The site on IolR, a helix-turn-helix transcriptional regulator from Bacillales, poses a problem of mixed chemistry. Proline, leucine and methionine side chains lie among acidic residues and exposed backbone groups, so a binder has to cover greasy surface without leaving the polar atoms beside it unpartnered. All structures and binding effects described here are predicted by computation, and none is measured in the laboratory.

Target sequence: MLKPKRIKQIQDYIMEHNTVSLDELVNVFNVSKNTIRRDIQELVEGGEIKKVYGGVTAVNITTLLSFNDRKTRNRSEKQRIAKAAARYVNDGDIIYIDSGTTTLEMIEYIKHINLTLITSNLDFILGALPYSNLNVISTGGVLERKTKSFASIKNTDLLKAYNINKAFMASTGVSLSSGVTNSSPLESEIKQIVVERSREVFLLVDRCKFGKHALMTYCNLEDIDYLVTDSIPGSDYLQYAKQNDINLVVADE

Starting minibinder: MTREELIKEFIKQWAYAFEVQFRFWKKKNPEKSDAEIFKMTSKQLADGPDHGPNWFLYMHGLL

The predicted pose of the binder on its target:
């Protein structure tokens, strides 16, 4: 692999996984440890990553990529996932829309349906503003600028006041060992209540989210009714879905 | 922010994450003892991919 292409792929991998060991990079990219060290040194000198004990991490990393960075990744796949999920939305539904770059794409496919929309996401609220057929309920609270989401511990009381038909949930990472995960403890507490209080739960994740996890688990995979994704996941996920009556929806191109 | 304020905020954030996750696992596993739930919650937060308190403590041999 040519050095410029390899270095870009290493940078993209670190940005996706946040903190990685040198041994992981050696295994993923099939190059010598000395080659990885030289490539990493170029990225460190360029200011894109920094060295940590036993590995590397992205500069200005949080446990979460910024909303804008996530918004541009795999946009066409996210649009297909959102379109597939939108087919389950019926006139008159009360739905919860989670904050997420994939769930945000749903607005284009539901904006003309008569709905009650409950959401904490600022961009979703703004996108819904022109459409009087959408009865938009903000969860309220303090704006978290990195996620463009409102969060408050009191949102649990508000959510209990509503009978939610369908929840459309996002995740930072999904695995058989960790379940459905996100990075924020406050948002995790809210998402746990939404999953618990909704009649049907839809998880919208692209292929890049499988086999990964973030700090918090907000539900088990068995708590999901519909898993909406852009490609067939690995056979272990297929078997798990069959065993737990999870409807796998693979979005058509 | 002073060093002392950073340490206090670190402890507060970890305690909150632990509390949220402990309550979740306890609700999902009512048959397990509090000690078992404490162990699974502690392992999850210590092994996380994040640069949070648990990863930092692990990398410096404090966990």
């Amino acid at each position: 692999m040519l050095k410029p292409k390899r270095i870009k792929q290493i940078q993209d991998y670190i940005m996706e996984h946040n903190t990685v060991s040198l041994d992981e990079l050696v295994n993923v990219f099939n190059v010598s440890k000395n080659t990885i060290r030289r490539d990493i040194q170029e990225l460190v000198e360029g200011g894109e990553i920094k060295k940590v004990y036993g590995g590397v991490t992205a500069v200005n990393i949080t446990t979460l990529l910024s909303f804008n960075d996530r918004k541009t990744r795999n946009r066409s796949e996210k649009q297909r996932i959102a379109k597939a999920a939108a087919r389950y939305v019926n006139d008159g539904d009360i739905i919860y829309i989670d904050s997420g770059t994939t769930t945000l794409e749903m607005i284009e496919y539901i904006k003309h349906i008569n709905l009650t929309l409950i959401t904490s996401n600022l961009d979703f609220i703004l996108g819904a503003l022109p459409y009087s057929n959408l009865n938009v309920i903000s969860t309220g609270g303090v704006l978290e600028r990195k996620t463009k989401s409102f969060a408050s511990i009191k949102n649990t009381d508000l959510l209990k006041a509503y009978n939610i038909n369908k929840a459309f949930m996002a995740s930072t990472g999904v695995s058989l060992s960790s379940g459905v995960t996100n990075s924020s403890p406050l948002e995790s507490e809210i998402k746990q209540i939404v999953v618990e209080r909704s009649r049907e739960v839809f998880l919208l994740v692209d292929r890049c989210k499988f086999g990964k996890h973030a700090l918090m688990t907000y539900c088990n995979l068995e708590d999901i009714d519909y898993l909406v994704t852009d490609s067939i996941p690995g056979s272990d996920y297929l078997q798990y879905a069959k065993q737990n009556d999870i409807n796998l929806v693979v979005a058509d191109e | 922010m002073t060093r002392e304020e950073l340490i206090k905020e670190f402890i507060k954030q970890w305690a909150y994450a632990f509390e949220v996750q402990f309550r979740f696992w306890k609700k999902k596993n009512p048959e397990k003892s509090d000690a078992e739930i404490f162990k699974m919650t502690s392992k999850q937060l210590a092994d996380g991919p994040d640069h949070g308190p648990n990863w930092f403590l692990y990398m410096h041999g404090l966990l």

The binder has 63 residues, so higher numbers always belong to the target, and lower-numbered target residues are identified as such. Its first helix lays Tyr16, Ala17, Val20, Gln21, Phe24 and Trp25 across a target helix bearing Pro185, Glu189 and Gln192 and a strand bearing Met216 to Cys219. Its second helix meets that strand around Leu215. Each variant is made from the best design so far, called the reference, and compared with it.

The first variant combines K27R and Q44G. Lys27 forms a salt bridge with Glu196, and Gln44 hydrogen-bonds to the backbone of Leu215. The variant is predicted to bind worse and is set aside. Arg27 bonds to Gln192 instead, while Gly44 makes no lasting contact. Losing the backbone bond and putting a flexible glycine in a helix may both contribute.

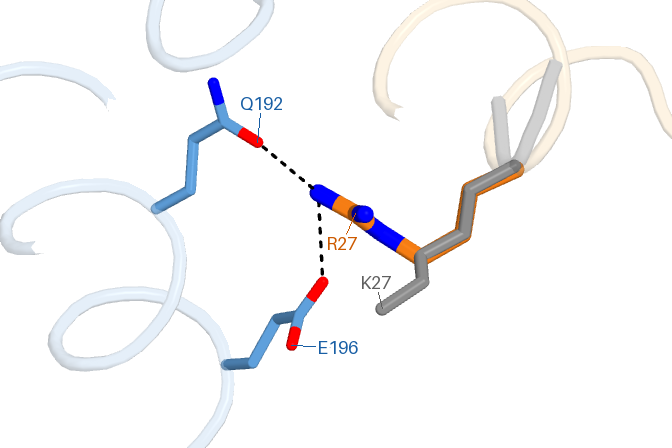
K27R beside target Gln192 and Glu196, with the old side chain gray, the new one orange and target residues blue. The close-ups each come from a single predicted structure, whose polar contacts are dashed; some don't hold up in repeat predictions, and the text doesn't count them.

Next come Y16R and M59E. Tyr16 rests on Pro185 and Leu186 and hydrogen-bonds to Glu189, whereas Met59 has no regular partner. The pair scores level with the reference, which stays. Arg16 keeps Pro185 and forms a salt bridge with Glu189, Glu59 makes a backbone hydrogen bond to Lys146, and a shifted pose brings in Trp14 and Trp55. These gains may offset the lost ring.

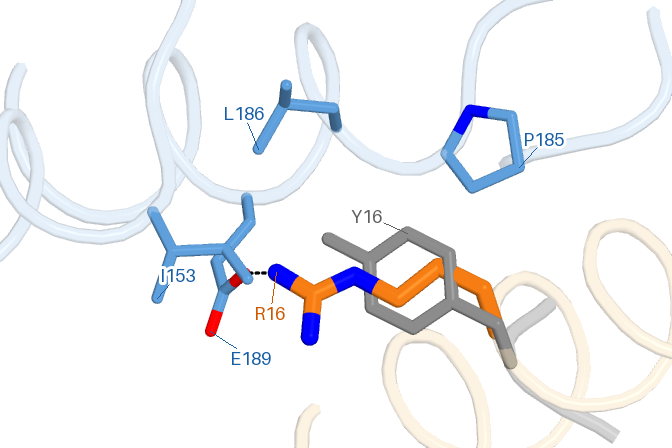
Y16R with target Ile153, Pro185, Leu186 and Glu189.

F24Y and D47L alter Phe24, which lies against Gln192, Thr217, Tyr218 and Cys219, and Asp47, which grazes His213. This variant scores below the reference. The pose shifts, Tyr24 gives up Thr217 while bonding to Asp223 and the Asn220 backbone, and Leu47 finds no partner. Accommodating the hydroxyl may displace the ring, though either mutation could be responsible.

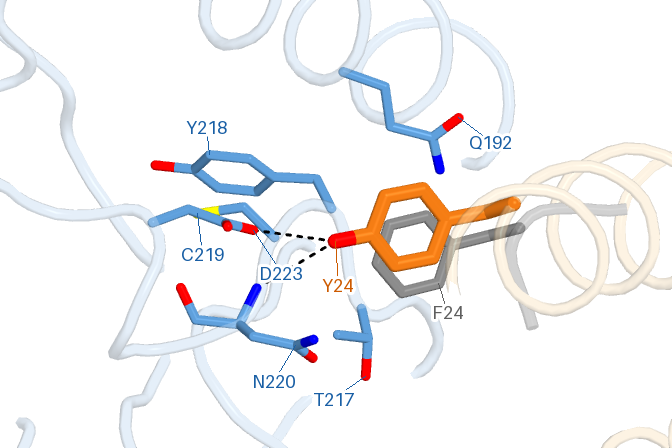
F24Y with target Gln192, Thr217 to Asn220, and Asp223.

H51D changes a single second-helix histidine that has no stable contact with the target. It is predicted to bind better and becomes the reference. Asp51 lies against the target's Tyr53 and Ser183 and hydrogen-bonds to Ser183 and the Leu215 backbone. In this setting, a short carboxylate probably helps by accepting bonds from donors that histidine leaves unused.

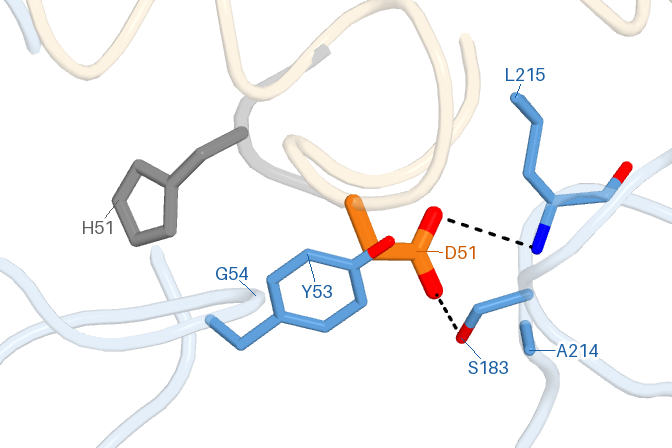
H51D with target Tyr53, Ser183, Ala214 and Leu215, the old binder overlaid on the new pose.

V20R is paired with Y58S. Val20 sits against Glu189 and Met216, while Tyr58 now touches the target's Leu22, Lys51 and Gly55. The result scores far below the reference, and no reliable pose emerges. Arginine may be too long for the valine's place in the middle of the interface, but the loss of the tyrosine ring could also matter.

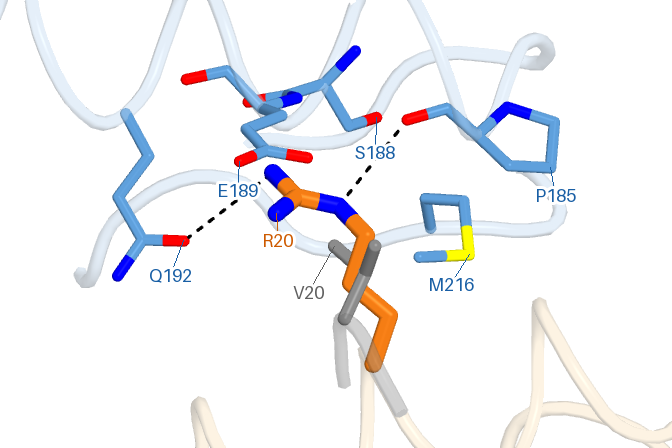
V20R with target Pro185, Ser188, Glu189, Gln192 and Met216.

D51G and Y58N remove the aspartate bonded to Ser183 and Leu215, along with the same tyrosine. Predicted binding is about unchanged, and the reference stands. Gly51 has no lasting contact and Asn58 only brushes Lys146. The binder shifts, losing contacts from Ala17 and Pro49 but setting Trp55 on Pro185 and Leu215, which suggests that other packing can substitute for the aspartate's bonds.

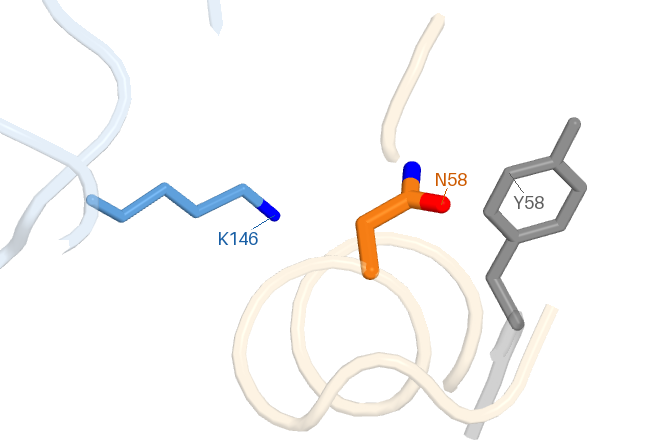
Y58N with target Lys146, the old binder overlaid on the new pose.

F24T and P53E replace the ring lying on Gln192, Tyr218 and Cys219 and the binder proline lying on Pro185 and Leu215. The variant is predicted to bind far worse and cannot be placed with confidence. Threonine probably covers too little of the ring's site, and glutamate would bring charge to a nonpolar patch. Either might suffice.

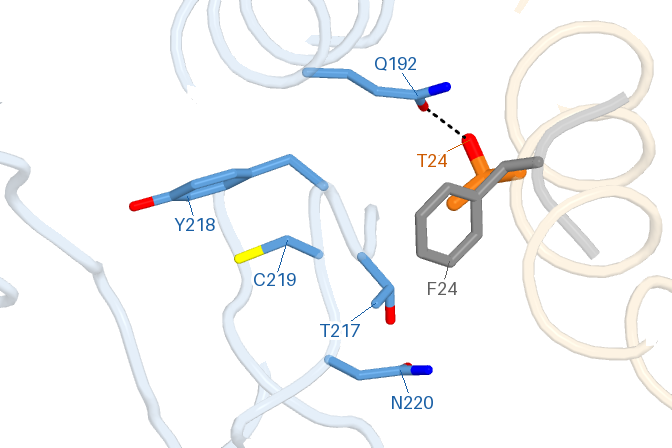
F24T with target Gln192 and Thr217 to Asn220.

P49F and G52F put two aromatic rings on the second helix. Pro49 contacts His213, Ala214 and Leu215, and Gly52 makes a backbone hydrogen bond to the target's Tyr53. The pair scores above the reference, and both are carried forward. In a shifted pose, Phe52 covers Pro185 and Leu215, Trp14 reaches Leu215, and Trp55 settles on Ser183 and Ser184. This wider packing plausibly explains the gain. Phe49 has no persistent contact, although removing a proline may help the helix rearrange.

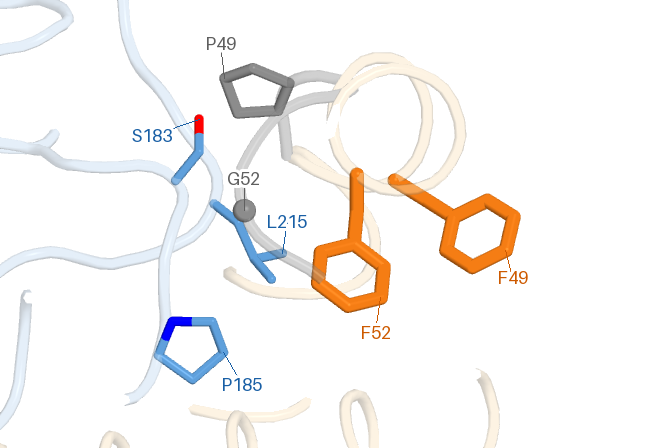
G52F and P49F with target Ser183, Pro185 and Leu215, the old binder overlaid on the new pose.

N29H and P53V change loop residue Asn29 and helical Pro53, neither of which now holds on to the target. This variant is predicted to bind better and takes over as the reference. Neither new residue engages the target, and Phe52 loses Pro185, so the contacts do not explain the result. Replacing a helical proline might steady the binder itself.

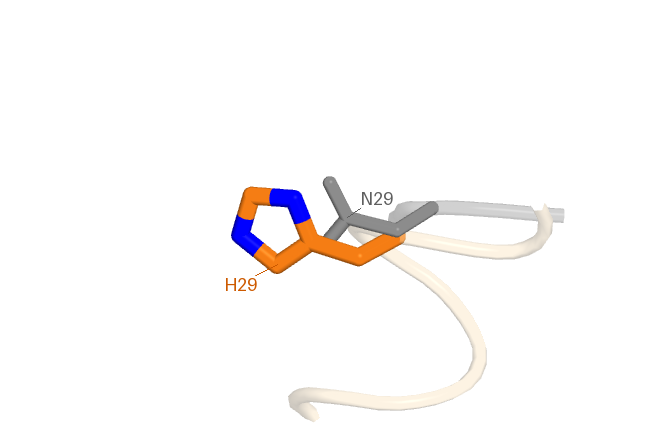
N29H, with no target residue near enough to draw.

In the variant with W25L and G48M, the residues replaced are Trp25, which leans on Thr217, and Gly48, which just reaches Leu215. It scores far below the reference. Met48 spreads over His213, Ala214 and Leu215, but Leu25 leaves Thr217, Trp14 leaves Leu215, and Asp51 loses Ser183 and Ala214. The missing indole may be costly, or methionine may crowd out better contacts.

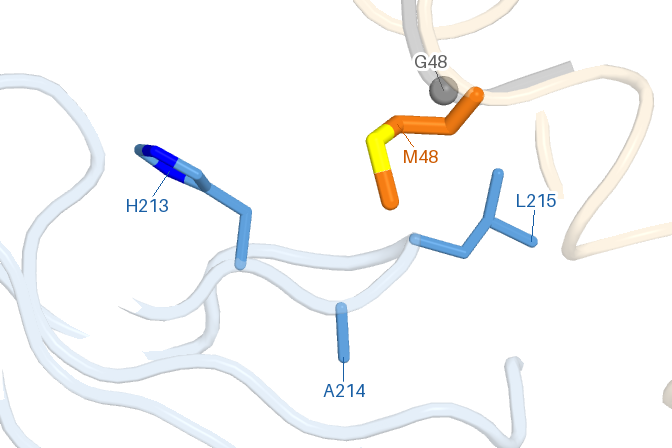
G48M with target His213, Ala214 and Leu215.

F24M and F49Y exchange two phenylalanines, the first seated on Gln192, Tyr218 and Cys219, the second skimming Leu215. The variant scores about the same and is not kept. Met24 covers the same residues plus Thr217, and Tyr49 remains marginal. A large, flexible hydrophobic side chain can apparently do the ring's job at position 24.

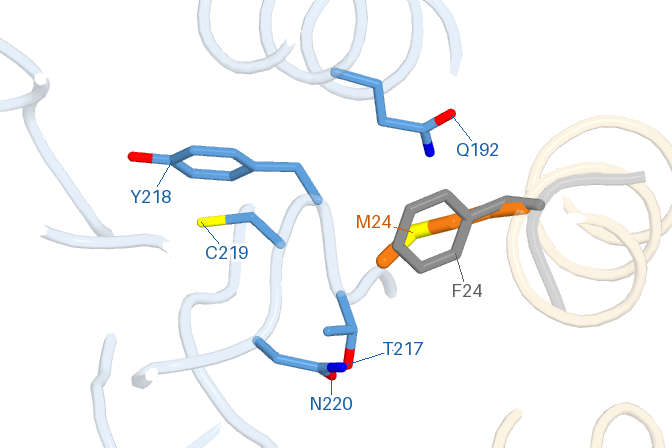
F24M with target Gln192 and Thr217 to Asn220.

Y16W comes with W25N, altering the tyrosine on Pro185, Leu186 and Glu189 and the tryptophan on Thr217. Predicted binding is far worse. Trp16 retains most of the tyrosine's contacts, including the hydrogen bond, whereas Asn25 loses Thr217 and Gln44 switches its bond from Leu215 to Thr217. Suspicion falls again on the loss of Trp25, though it is not isolated.

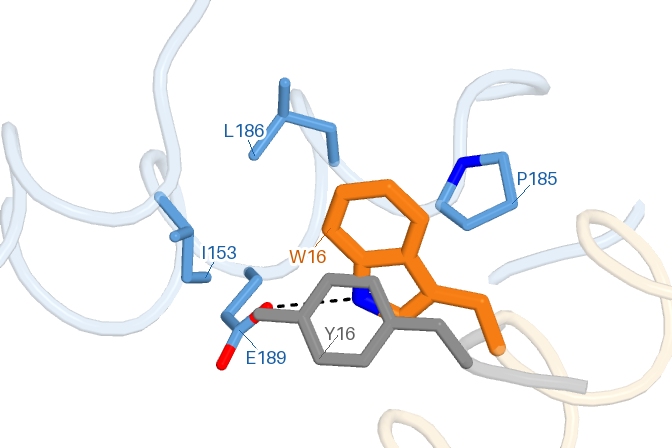
Y16W with target Ile153, Pro185, Leu186 and Glu189.

F52V and G61E act on Phe52, which covers Leu215, and Gly61, a loop residue in glancing contact with Lys146. Together they score far below the reference. Val52 still meets Leu215, Glu61 lies against Lys146, and binder Asn54 and Leu63 reach target Leu64. However, Trp14 loses Leu215 and Asp51 loses Ser183 and Ala214, so the larger ring may help hold its neighbours in place.

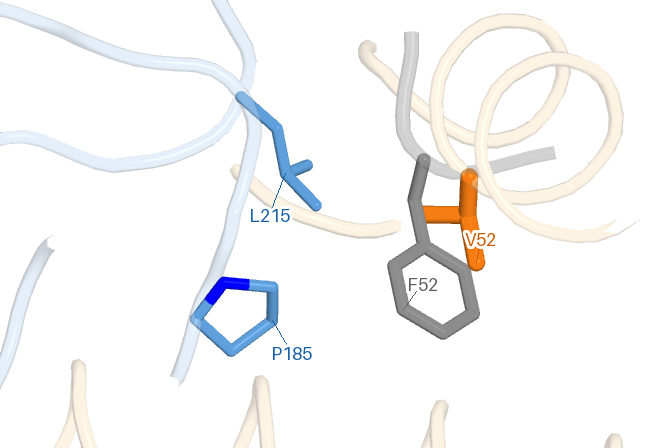
F52V with target Pro185 and Leu215.

K27N and L63N replace the lysine paired with Glu196 and the terminal leucine that brushes the target's Thr62. There is no clear change in predicted binding, and the reference is retained. Neither asparagine keeps a contact. The salt bridge seems to add little, as is common for charge pairs exposed to water.

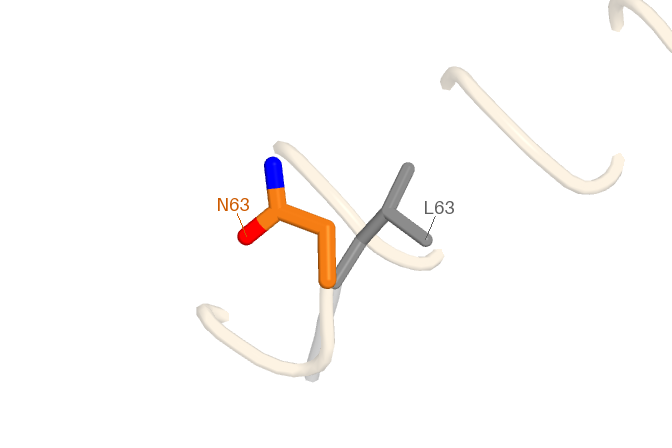
L63N, with no target residue near enough to draw.

Y16E and Y58R put charges in place of Tyr16, on Pro185, Leu186 and Glu189, and Tyr58, now against Lys146. The variant is predicted to bind far worse. Glu16 scarcely reaches Pro185, and Arg58 only grazes Lys146. Each mutation removes aromatic packing and brings a charge near a like charge on the target, so repulsion probably compounds the loss.

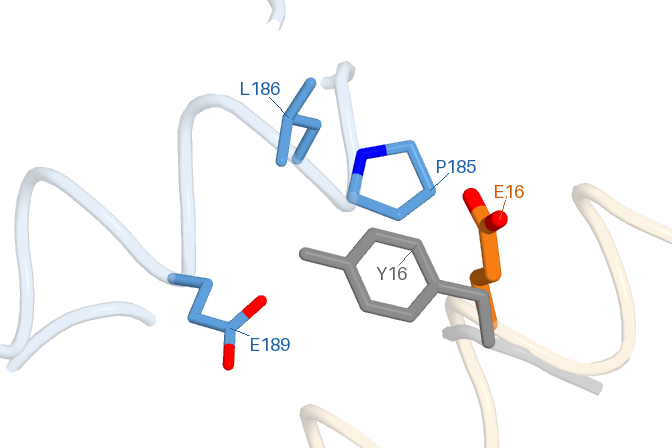
Y16E with target Pro185, Leu186 and Glu189.

Y16M and A17I change that same Tyr16 and its neighbour Ala17, which fits against Pro185 and Met216. The pair scores far below the reference, with no trustworthy pose to inspect. Methionine cannot donate the hydrogen bond to Glu189, and isoleucine may be too bulky where the helix approaches the target so closely.

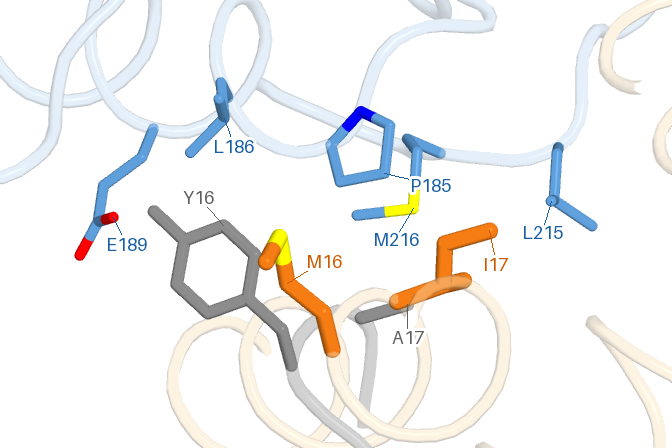
Y16M and A17I with target Pro185, Leu186, Glu189, Leu215 and Met216.

R3E and Q13E affect the early part of the first helix, where Arg3 has no settled target contact and Gln13 lightly touches Pro185. This variant is predicted to bind worse. The glutamates leave the contacts as they were, so these offer no explanation. Added negative charge may suit the acidic site poorly or unsettle the helix.

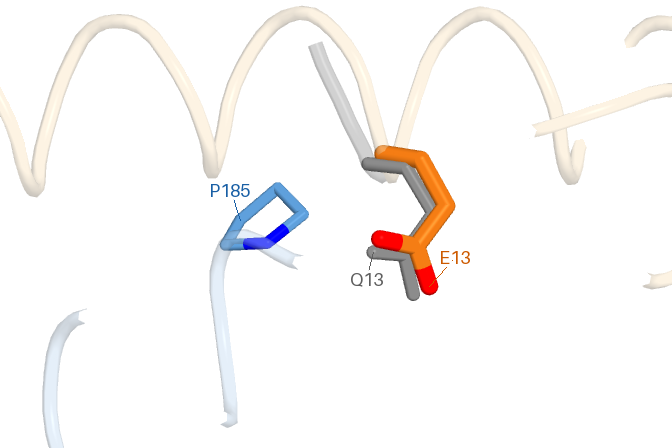
Q13E with target Pro185.

A17V and K27T replace the alanine against Pro185 and Met216 and the lysine bridging to Glu196. The variant scores far below the reference. Val17 keeps both partners, Thr27 has none, and Tyr16 gains Ile153, but Trp14 loses Leu215 and Asp51 loses Ser183 and Ala214. Since the salt bridge appears dispensable in the K27N variant, the likelier cause is valine wedging the surfaces apart, though two beta-branched residues could also strain the helix.

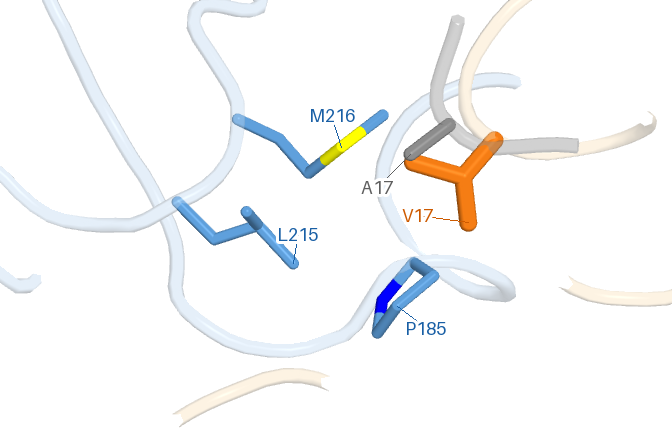
A17V with target Pro185, Leu215 and Met216.

The best design overall carries N29H, P49F, H51D, G52F and P53V. It is predicted to bind far better than the start, and its interface is modelled with confidence.

Final sequence: MTREELIKEFIKQWAYAFEVQFRFWKKKHPEKSDAEIFKMTSKQLADGFDDFVNWFLYMHGLL

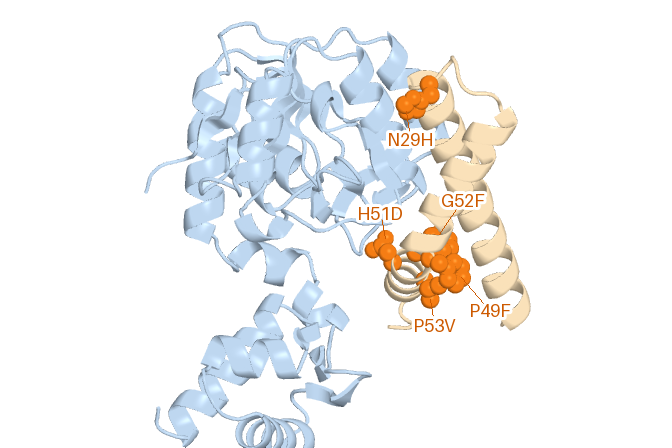
The whole final complex, with the target pale blue, the binder pale orange and side chains that differ from the start as orange spheres.

The predictions favor a closely fitted first helix, with small side chains at 17 and 20 against Met216, a large nonpolar one at 24 against Tyr218 and Cys219, and tryptophan at 25 over Thr217. Phenylalanine or methionine serves at 24. Position 16 appears to need both packing on Pro185 and a donor for Glu189, which tyrosine supplies and arginine can approximate. Gln21 bonds to the Thr217 backbone, and Arg23 and Lys28 pair with Glu189 and Asp223, but these three are never varied. The charge at 27 seems optional.

On the second helix, the favored arrangement surrounds Leu215. Gln44 and Asp51 bond to its backbone, while Leu45 and Phe52, joined by Trp14 from the first helix, pack against it. Aspartate at 51 is the only gain shown by a lone mutation, and even it can be spared in a shifted pose. The other improvements each include removing a proline from this helix.

Because most mutations come in pairs, the cautions are inferences. The predictions disfavor added bulk at 17, 20 and 48, a hydroxyl-bearing residue at 24, smaller side chains at 25 and 52, and extra negative charge on the first helix, especially beside Glu189.